# Editing a nanobody against FlgC

The target was the bacterial flagellar basal-body rod protein FlgC: MGFLDGMDISASGLTAQRLRMDVISDNIANIDTTRTESGDPYKRKYVVLQERPNNFSDILGSSLLSKTAGGVVVSEIGEDASQGELVYDPSNPDANQDGYVEMPNVDITQEMVDMISAYRSYEANVTSFNAYKEMAVKTLEIGK

The starting nanobody, numbered sequentially rather than by an antibody scheme, was: EVQLVESGGGLVQAGGSLRLSCVASGITSDLIFLAWYRQPPGNERDWVATIIAFLERYADSVKGRFTVSRDNAKNTLYLQMNSLEPEDTATYYCWDFERNIWGQGTLVTVSS

A model of the two together, with the target as the first chain:
């Protein structure tokens, strides 16, 4: 159950960007990981987003609210299977018979760019959410 | 506009320590995507350390000896350099890689 909580996270801009930052952080942390538990080098991971699945009864039952509550959900965490750079290091226990080690297929420059994008999107969503929360609290104070 | 100014460089004996500062001006948001690079005499710039939001990364050659830190109240990035070696001699630059702005550099010379 705990390991599936990420897949149960309901769609929101904050949740999607937070998961994206976590995945990018893992890629950066593993940029030199030539051997994982499977025996293979680390492969770059990424978040796959999809539109919240349309449900015909949801559309009919709550058209305006469903549209505003809809959005994207994380459908999976993907893995890029492409081969990383081969580096000559014959003393490395992970080297092949020609003395080359396959490095993770993580491009640090691209991960840095992706982190900036994810973080600034997250920051913007936090600012917007706090503004809406304050308005909602004030409306409830006025209410009955 | 954002401008970066490094300071704290100088001459130090091997085994010594220096702390470099990178002060930013013209800031409209937090400094959180910053890096230190160094250019040894007659060589290309080499990566030293990076802050990526809440992550810190270091080149293998400086890991354990150098530490980055940030003081958002002062808009300043620091590089604490300990156990300096002559191979650390270089001009050190800070780089805001979100805005693609470099500082002017500060020279560090480590004598043997």
């Amino acid at each position: 159950m705990g390991f599936l909580d990420g897949m149960d996270i309901s769609a929101s801009g904050l949740t999607a960007q937070r998961l994206r930052m976590d995945v990018i952080s893992d890629n950066i942390a593993n940029i030199d990981t030539t051997r994982t538990e499977s025996g293979d080098p680390y492969k770059r991971k990424y978040v796959v987003l999809q539109e919240r699945p349309n449900n015909f009864s949801d559309i009919l039952g709550s058209s305006l609210l469903s549209k505003t509550a809809g959005g994207v959900v994380v459908s999976e965490i993907g893995e890029d299977a492409s081969q990383g750079e081969l580096v000559y290091d014959p003393s490395n226990p992970d080297a092949n018979q020609d003395g080359y080690v396959e490095m993770p297929n993580v491009d640090i420059t691209q991960e840095m760019v992706d982190m900036i994008s994810a973080y600034r999107s997250y920051e913007a969503n936090v600012t917007s959410f706090n503004a809406y929360k304050e308005m909602a609290v004030k409306t409830l104070e006025i209410g009955k | 506009e954002v401008q970066l100014v490094e300071s704290g460089g100088g001459l130090v004996q091997a085994g010594g320590s220096l702390r470099l500062s990178c002060v930013a001006s013209g800031i409209t948001s937090d400094l959180i995507f910053l890096a230190w690079y160094r250019q040894p005499p007659g060589n290309e710039r080499d990566w030293v350390a990076t802050i990526i939001a809440f992550l810190e990364r270091y080149a293998d050659s400086v890991k354990g000896r150098f530490t980055v830190s940030r003081d958002n109240a002062k808009n300043t990035l620091y590089l604490q350099m300990n156990s300096l070696e002559p191979e650390d001699t270089a001009t050190y630059y800070c780089w805001d890689f979100e805005r693609n702005i470099w500082g002017q550099g500060t020279l560090v010379t480590v004598s043997s």

All structures and binding outcomes here were predicted from models, not measured.

## 1. Ala53Pro

Given Ala53Pro, the model expected improved binding. The starting nanobody could not be placed reliably on FlgC, whereas this mutant settled into a defined position, with Pro53 of CDR2 resting against the target's Tyr119. Proline restricts the backbone and offers a small nonpolar ring that sits well against aromatic side chains, so it may have both shaped the loop and supplied a contact. This mutant became the template, meaning the best design so far, on which further edits were made.

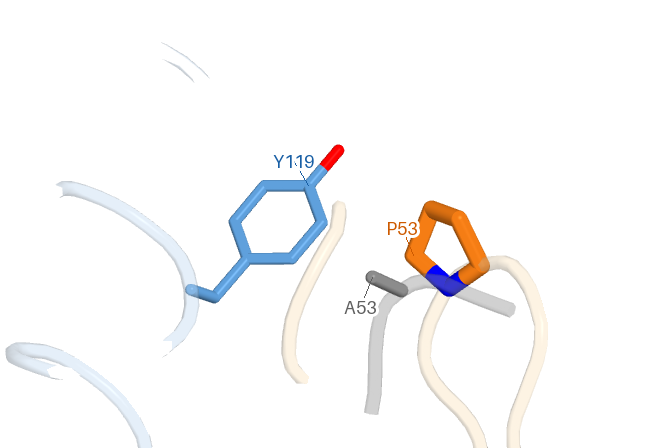
Ala53Pro is shown beside the target's Tyr119, with the old side chain in gray, the new one in orange and target residues in blue. Each close-up shows one of several predicted models, with close polar atoms joined by dashes; some don't hold up in repeat predictions, and the text doesn't count them.

## 2. Phe54Arg + Arg57Lys

Once Phe54Arg + Arg57Lys was introduced, the predicted interaction stayed about the same. In CDR2, Phe54 had lain against the target's Arg18 and Tyr122. Arg54 instead formed a salt bridge with FlgC's Asp22, but brought its positive charge close to Arg18. Lys57 gave up the hydrogen bond from Arg57 to the target's Ser25, leaning on Ile28 and Ala29 and bonding to the Ala29 backbone. The binder's Phe33 also lost touch with the target's Arg120. Gains and losses may have cancelled, and the template was kept.

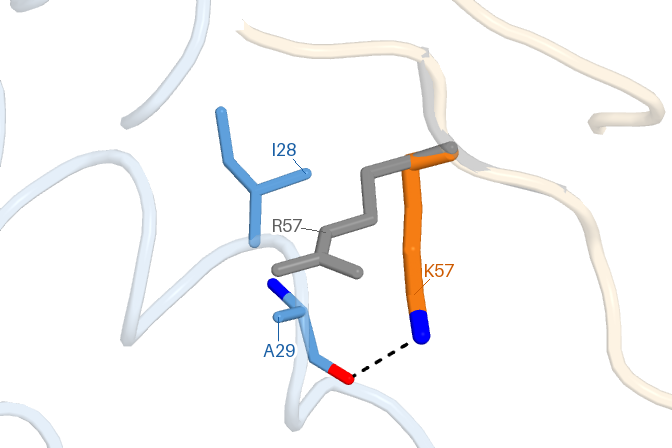
Arg57Lys is shown near the target's Ile28 and Ala29.

## 3. Phe33Gln + Glu98Tyr

Predicted binding after Phe33Gln + Glu98Tyr was worse than that of the template, and the mutant had no dependable placement. Phe33 in CDR1 had nestled against the target's Ile116, Tyr119 and Arg120, while Glu98 in CDR3 had touched Ile116 and formed a salt bridge with Arg120. Glutamine lacks a broad nonpolar face, and tyrosine lacks the negative charge that pairs with arginine. Either loss could have mattered, and neither edit was retained.

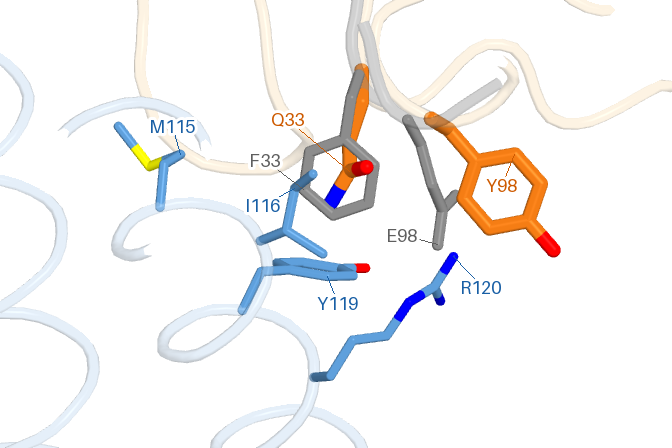
Phe33Gln + Glu98Tyr is shown with the target's Met115, Ile116, Tyr119 and Arg120.

## 4. Phe54Tyr + Phe97Asn

Following Phe54Tyr + Phe97Asn, the modelled complex showed severely impaired binding and lost its defined arrangement. Tyr54 added a hydroxyl to the ring that had met the target's Arg18 and Tyr122. In CDR3, Asn97 put a polar amide where phenylalanine had covered FlgC's Met112 and Ile116. Burying a polar group without a hydrogen-bond partner is costly, which could explain the result, but the two edits could not be judged separately. Both were discarded.

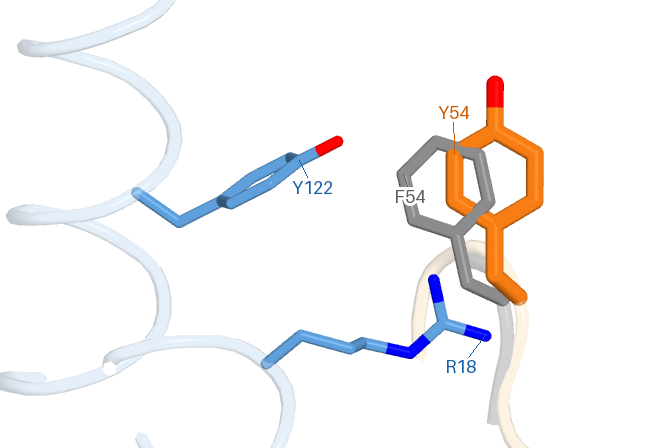
Phe54Tyr is shown beside the target's Arg18 and Tyr122.

## 5. Phe33Tyr + Phe54Pro

Given Phe33Tyr + Phe54Pro, the model expected greatly diminished binding and could no longer position the nanobody with confidence. The added hydroxyl of Tyr33 may have fitted poorly among the target's Ile116, Tyr119 and Arg120. Pro54 removed the ring that had reached FlgC's Arg18 and Tyr122, and placed a second rigid residue directly after the binder's Pro53. Either could have disrupted the interface, and the template stood.

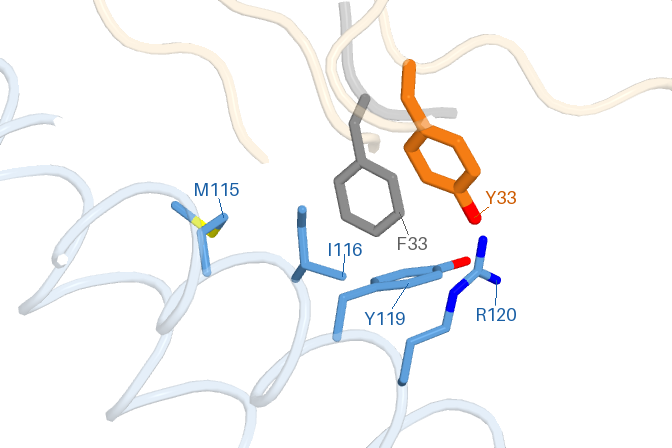
Phe33Tyr is shown among the target's Met115, Ile116, Tyr119 and Arg120.

## 6. Pro53Ala + Phe97Glu

Once Pro53Ala + Phe97Glu was introduced, the predicted interaction weakened sharply, leaving no reliable binding geometry. Ala53 removed the proline that had met the target's Tyr119, restoring the residue of the poorly placed starting design. Glu97 brought a charge to a position facing FlgC's nonpolar Met112 and Ile116. Since the reversion might have been enough by itself, the result said little about glutamate. Neither edit went forward.

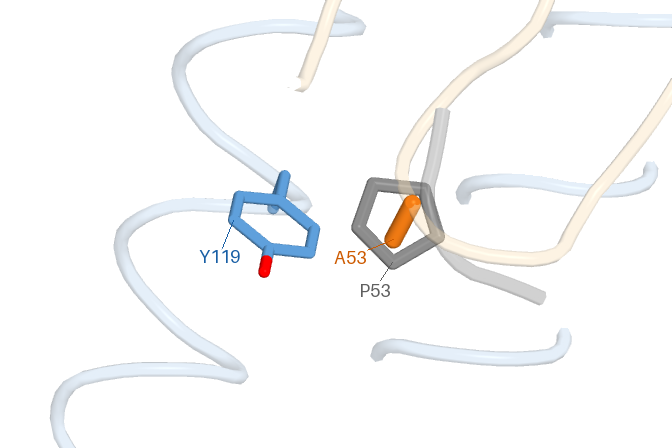
Pro53Ala is shown next to the target's Tyr119.

## 7. Phe54Leu + Tyr58Asp

Predicted binding after Phe54Leu + Tyr58Asp was on par with that of the template. Leu54 kept the contact with the target's Tyr122 but lost the one with Arg18. Also in CDR2, Tyr58 had made no consistent contact, and Asp58 only grazed FlgC's Ala29. The binder's Asp60 gained a hydrogen bond to the target's Thr33. An aromatic ring at position 54 thus seemed dispensable, at least in this combination. The template was unchanged.

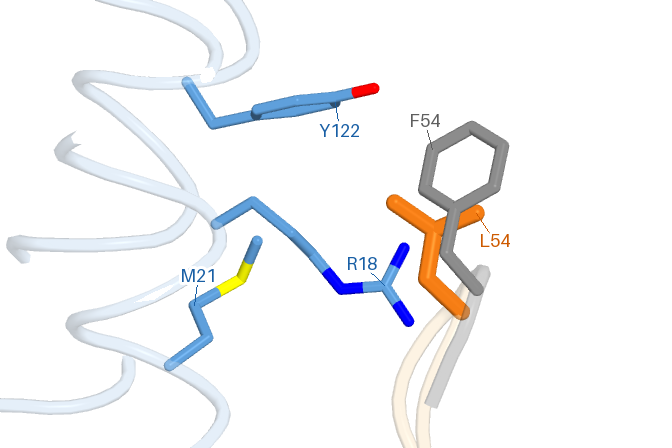
Phe54Leu is shown with the target's Arg18, Met21 and Tyr122.

## 8. Pro53Phe + Leu55Ile

Following Pro53Phe + Leu55Ile, the modelled complex showed impaired binding, and its arrangement became uncertain. Both edits fell in CDR2, where Pro53 had rested on the target's Tyr119 and Leu55 on Ser25 and Met115. Phenylalanine is bulkier than proline and frees the backbone, while isoleucine branches closer to the backbone than leucine. Either might have distorted the loop despite keeping it nonpolar. The pair was set aside.

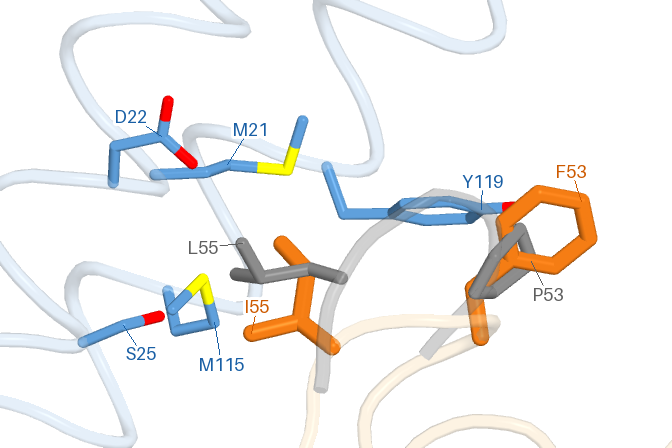
Pro53Phe + Leu55Ile is shown with the target's Met21, Asp22, Ser25, Met115 and Tyr119.

## 9. Trp95Phe + Phe97Met

Given Trp95Phe + Phe97Met, the model expected essentially unaltered binding. In CDR3, the smaller Phe95 lost the steady contact that tryptophan had made with the target's Met112, while Met97 kept Met112 but let go of Ile116.

The nanobody also shifted. Its Asp30 gained a salt bridge with FlgC's Arg120, though near the like-charged Glu123, and its Phe33 exchanged Arg120 for Met115. The binder's Phe54 left the target's Tyr122, and Arg57 lost its hydrogen bond to Ser25. The rearrangement apparently traded one set of contacts for a comparable one, and the template remained.

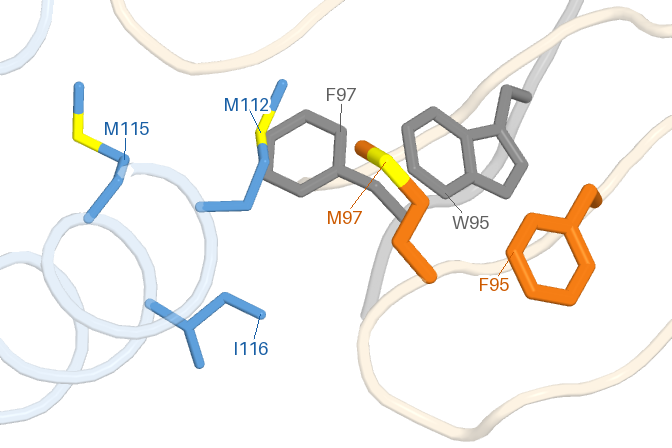
Trp95Phe + Phe97Met is shown near the target's Met112, Met115 and Ile116.

## 10. Arg57Glu

Once Arg57Glu was introduced, the predicted interaction strengthened. Glu57 preserved the hydrogen bond to the target's Ser25 and also lay against Ile28 and Ala29, while the binder's Phe33 lost contact with Arg120. Lys57 in mutant 2 had reached the same nonpolar pair without bonding to Ser25, and that double mutant had brought no gain. Glutamate may therefore have helped by making both kinds of contact at once. No salt bridge accounted for the benefit of reversing the charge. This mutant became the template.

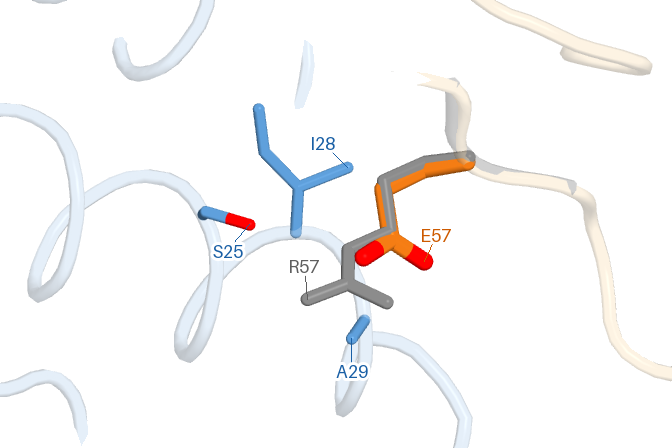
Arg57Glu is shown with the target's Ser25, Ile28 and Ala29.

## 11. Ile32Leu + Phe33His

Predicted binding after Ile32Leu + Phe33His was far worse than that of the template, with no trustworthy placement on FlgC. In CDR1, Ile32 had touched the target's Tyr119, and Phe33 had covered Ile116 and Tyr119. Leucine kept the size and nonpolar character of position 32, whereas histidine made the ring at 33 smaller and more polar. Histidine was the likelier cause on chemical grounds, though this mutant alone could not show it. The template was retained.

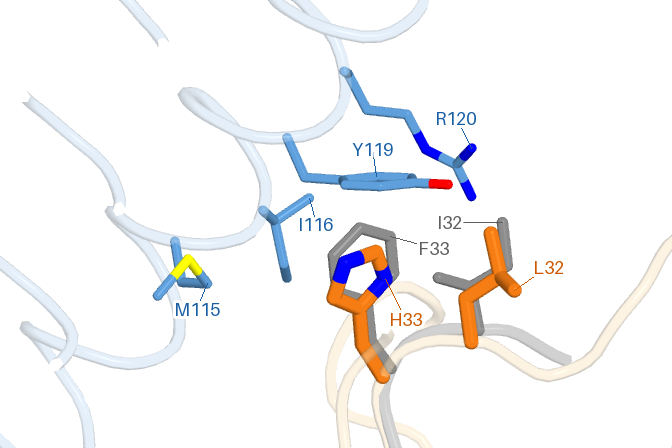
Ile32Leu + Phe33His is shown with the target's Met115, Ile116, Tyr119 and Arg120.

## 12. Phe33Val

Following Phe33Val, the modelled complex showed severely impaired binding and again lacked a defined arrangement. This edit isolated position 33. Valine is nonpolar but short, and probably could not span the target's Ile116 and Tyr119 as phenylalanine had. Together with the glutamine, tyrosine and histidine mutants, it suggested a need for a large, flat and wholly nonpolar side chain. Phe33 stayed.

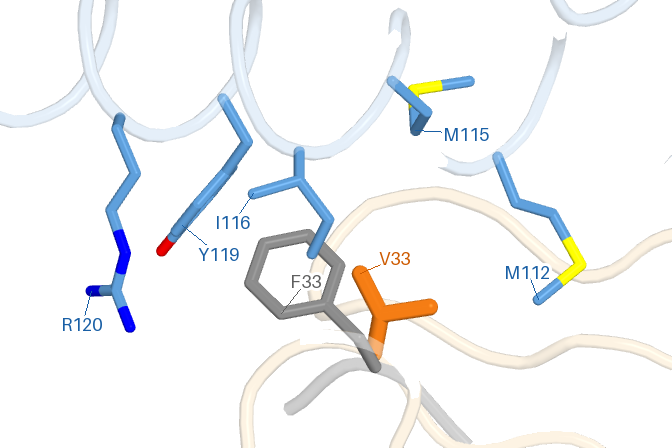
Phe33Val is shown facing the target's Met112, Met115, Ile116, Tyr119 and Arg120.

## 13. Ile32Leu + Phe97Ala

Given Ile32Leu + Phe97Ala, the model expected improved binding. Leu32 met the target's Tyr119 just as isoleucine had, and Ala97 kept Met112 while giving up Ile116. Elsewhere, the binder's Phe33 gained FlgC's Met115, its Ala35 reached Met112 and its Tyr37 hydrogen-bonded to Thr109, although its Trp47 left Ile28.

Removing a bulky ring may have let neighbouring residues approach the target helix, but neither edit could be credited alone. The tolerance of Leu32 did point more firmly to histidine as the problem in mutant 11. Both edits entered the template.

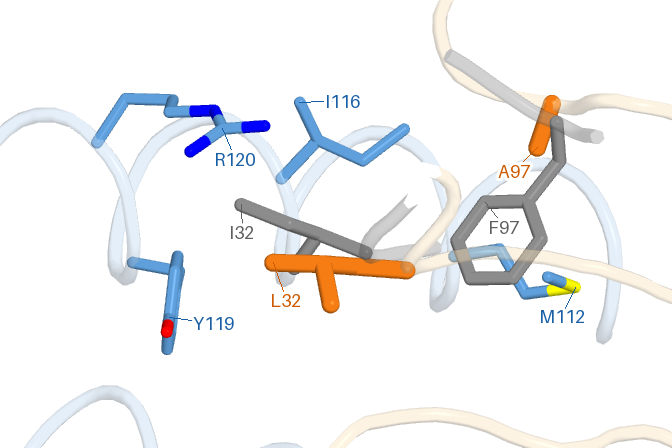
Ile32Leu + Phe97Ala is shown with the target's Met112, Ile116, Tyr119 and Arg120.

## 14. Ile52Ala + Leu55Asn

Once Ile52Ala + Leu55Asn was introduced, the predicted interaction strengthened. In CDR2, Ile52 had pressed against the target's Met115, which Ala52 only brushed. Leu55 had lain against FlgC's Ser25 and Ile28, whereas Asn55 hydrogen-bonded to Asp22 and Ser25 and sat against Met115. An amide suits this polar patch because it can both donate and accept hydrogen bonds, and the smaller residue at 52 may have made room for it.

The binder's Phe33, Trp47 and Phe54 picked up the target's Met112, Ile28 and Arg18, respectively. The recent Ala35 and Tyr37 contacts disappeared, as did a backbone hydrogen bond between the binder's Asp60 and the target's Asp32. The edits were carried forward as a pair, their separate contributions unknown.

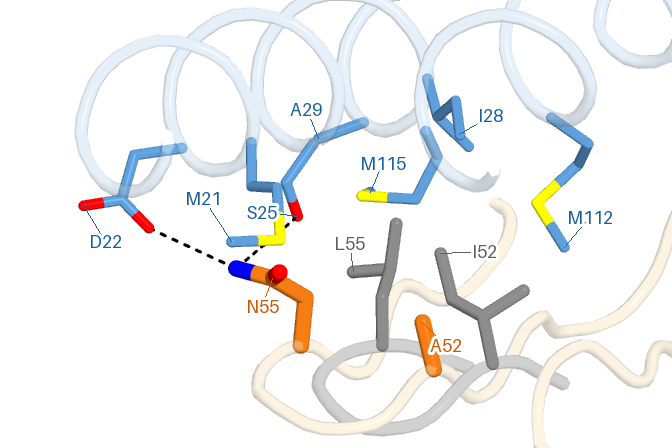
Ile52Ala + Leu55Asn is shown amid the target's Met21, Asp22, Ser25, Ile28, Ala29, Met112 and Met115.

## 15. Pro53Phe

Predicted binding after Pro53Phe was far worse than that of the template. Phe53 still touched the target's Tyr119, but the neighbouring Phe54 lost Tyr119 and Tyr122, and the binder's Phe33 lost Met112. The binder's Asp60 moved against FlgC's Asp32, regaining a backbone hydrogen bond but bringing like charges together. Since neither the smaller alanine nor the larger phenylalanine had matched it, proline probably served by holding the loop in shape for its neighbours. Pro53 was kept.

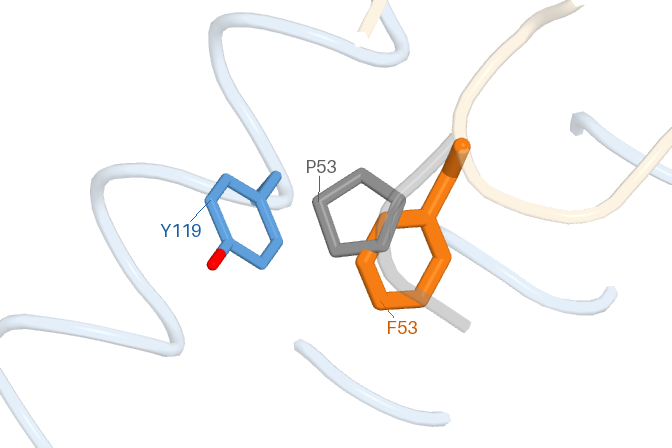
Pro53Phe is shown against the target's Tyr119.

## 16. Phe54Pro

Following Phe54Pro, the modelled complex showed severely impaired binding. Phe54 had been lodged among the target's Arg18, Met21, Tyr119 and Tyr122, whereas Pro54 merely skimmed Ser25. The binder's Asn55 lost its hydrogen bond to FlgC's Asp22, Phe33 left Met112, and Trp47 left Ile28. Its Tyr37 regained the bond to the target's Thr109, while its Asp60 approached the like-charged Asp32. Arginine and leucine had been tolerated at 54 in double mutants, so proline's short reach and constrained backbone were likelier causes than the loss of aromaticity. The edit was discarded.

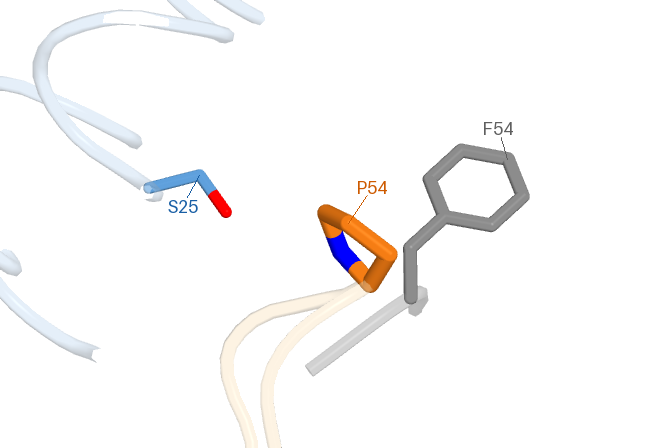
Phe54Pro is shown near the target's Ser25.

## The resulting design

The best design was mutant 14, carrying Ile32Leu + Ile52Ala + Ala53Pro + Leu55Asn + Arg57Glu + Phe97Ala. It was predicted to bind far better than the starting nanobody, with moderate confidence in the modelled interface.

Its sequence was: EVQLVESGGGLVQAGGSLRLSCVASGITSDLLFLAWYRQPPGNERDWVATIAPFNEEYADSVKGRFTVSRDNAKNTLYLQMNSLEPEDTATYYCWDAERNIWGQGTLVTVSS

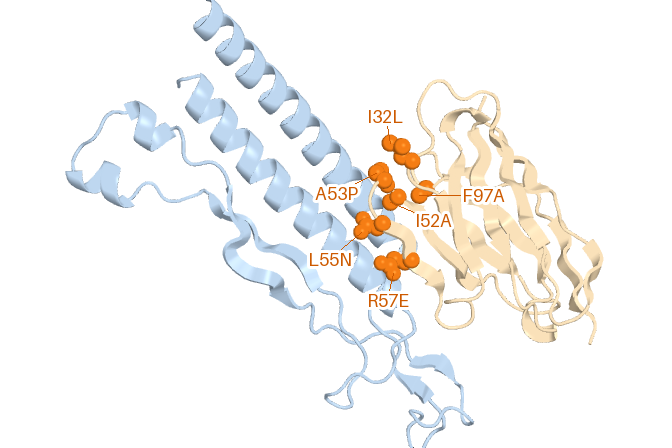
The whole final complex is shown with the target in pale blue, the binder in pale orange and the side chains that differ from the start as orange spheres.

## What FlgC wanted from a binder

The predictions favored nonpolar coverage of the target's helical face formed by Met112, Met115, Ile116 and Tyr119. The binder's Phe33 spanned this face, and no mutant that replaced it held up. Leu32 and Pro53 joined it at Tyr119, with proline preferred for its apparent shaping of CDR2. Thr50, Trp95 and Ala97 surrounded the target's Met112, and a small nonpolar residue was enough at 97. At the edges, the framework residue Trp47 covered FlgC's Ile28, Ile31 and Ile108, and Glu98 paired with Arg120, though neither was tested alone.

Toward the target's other helix, the predictions favored a sizeable side chain at binder position 54, with phenylalanine reaching Arg18 and Met21 as well as Tyr119 and Tyr122. They also favored hydrogen-bonding residues beside it: Asn55, accompanied by Ala52, for the target's Asp22 and Ser25, and Glu57 for Ser25, despite the nearby negative charge of Asp26.

The clearest things to avoid, according to the models, were shrinking Phe33, replacing Pro53 and putting proline at 54. Polar groups at 33 or 97 also looked unfavorable, although that evidence came only from double mutants.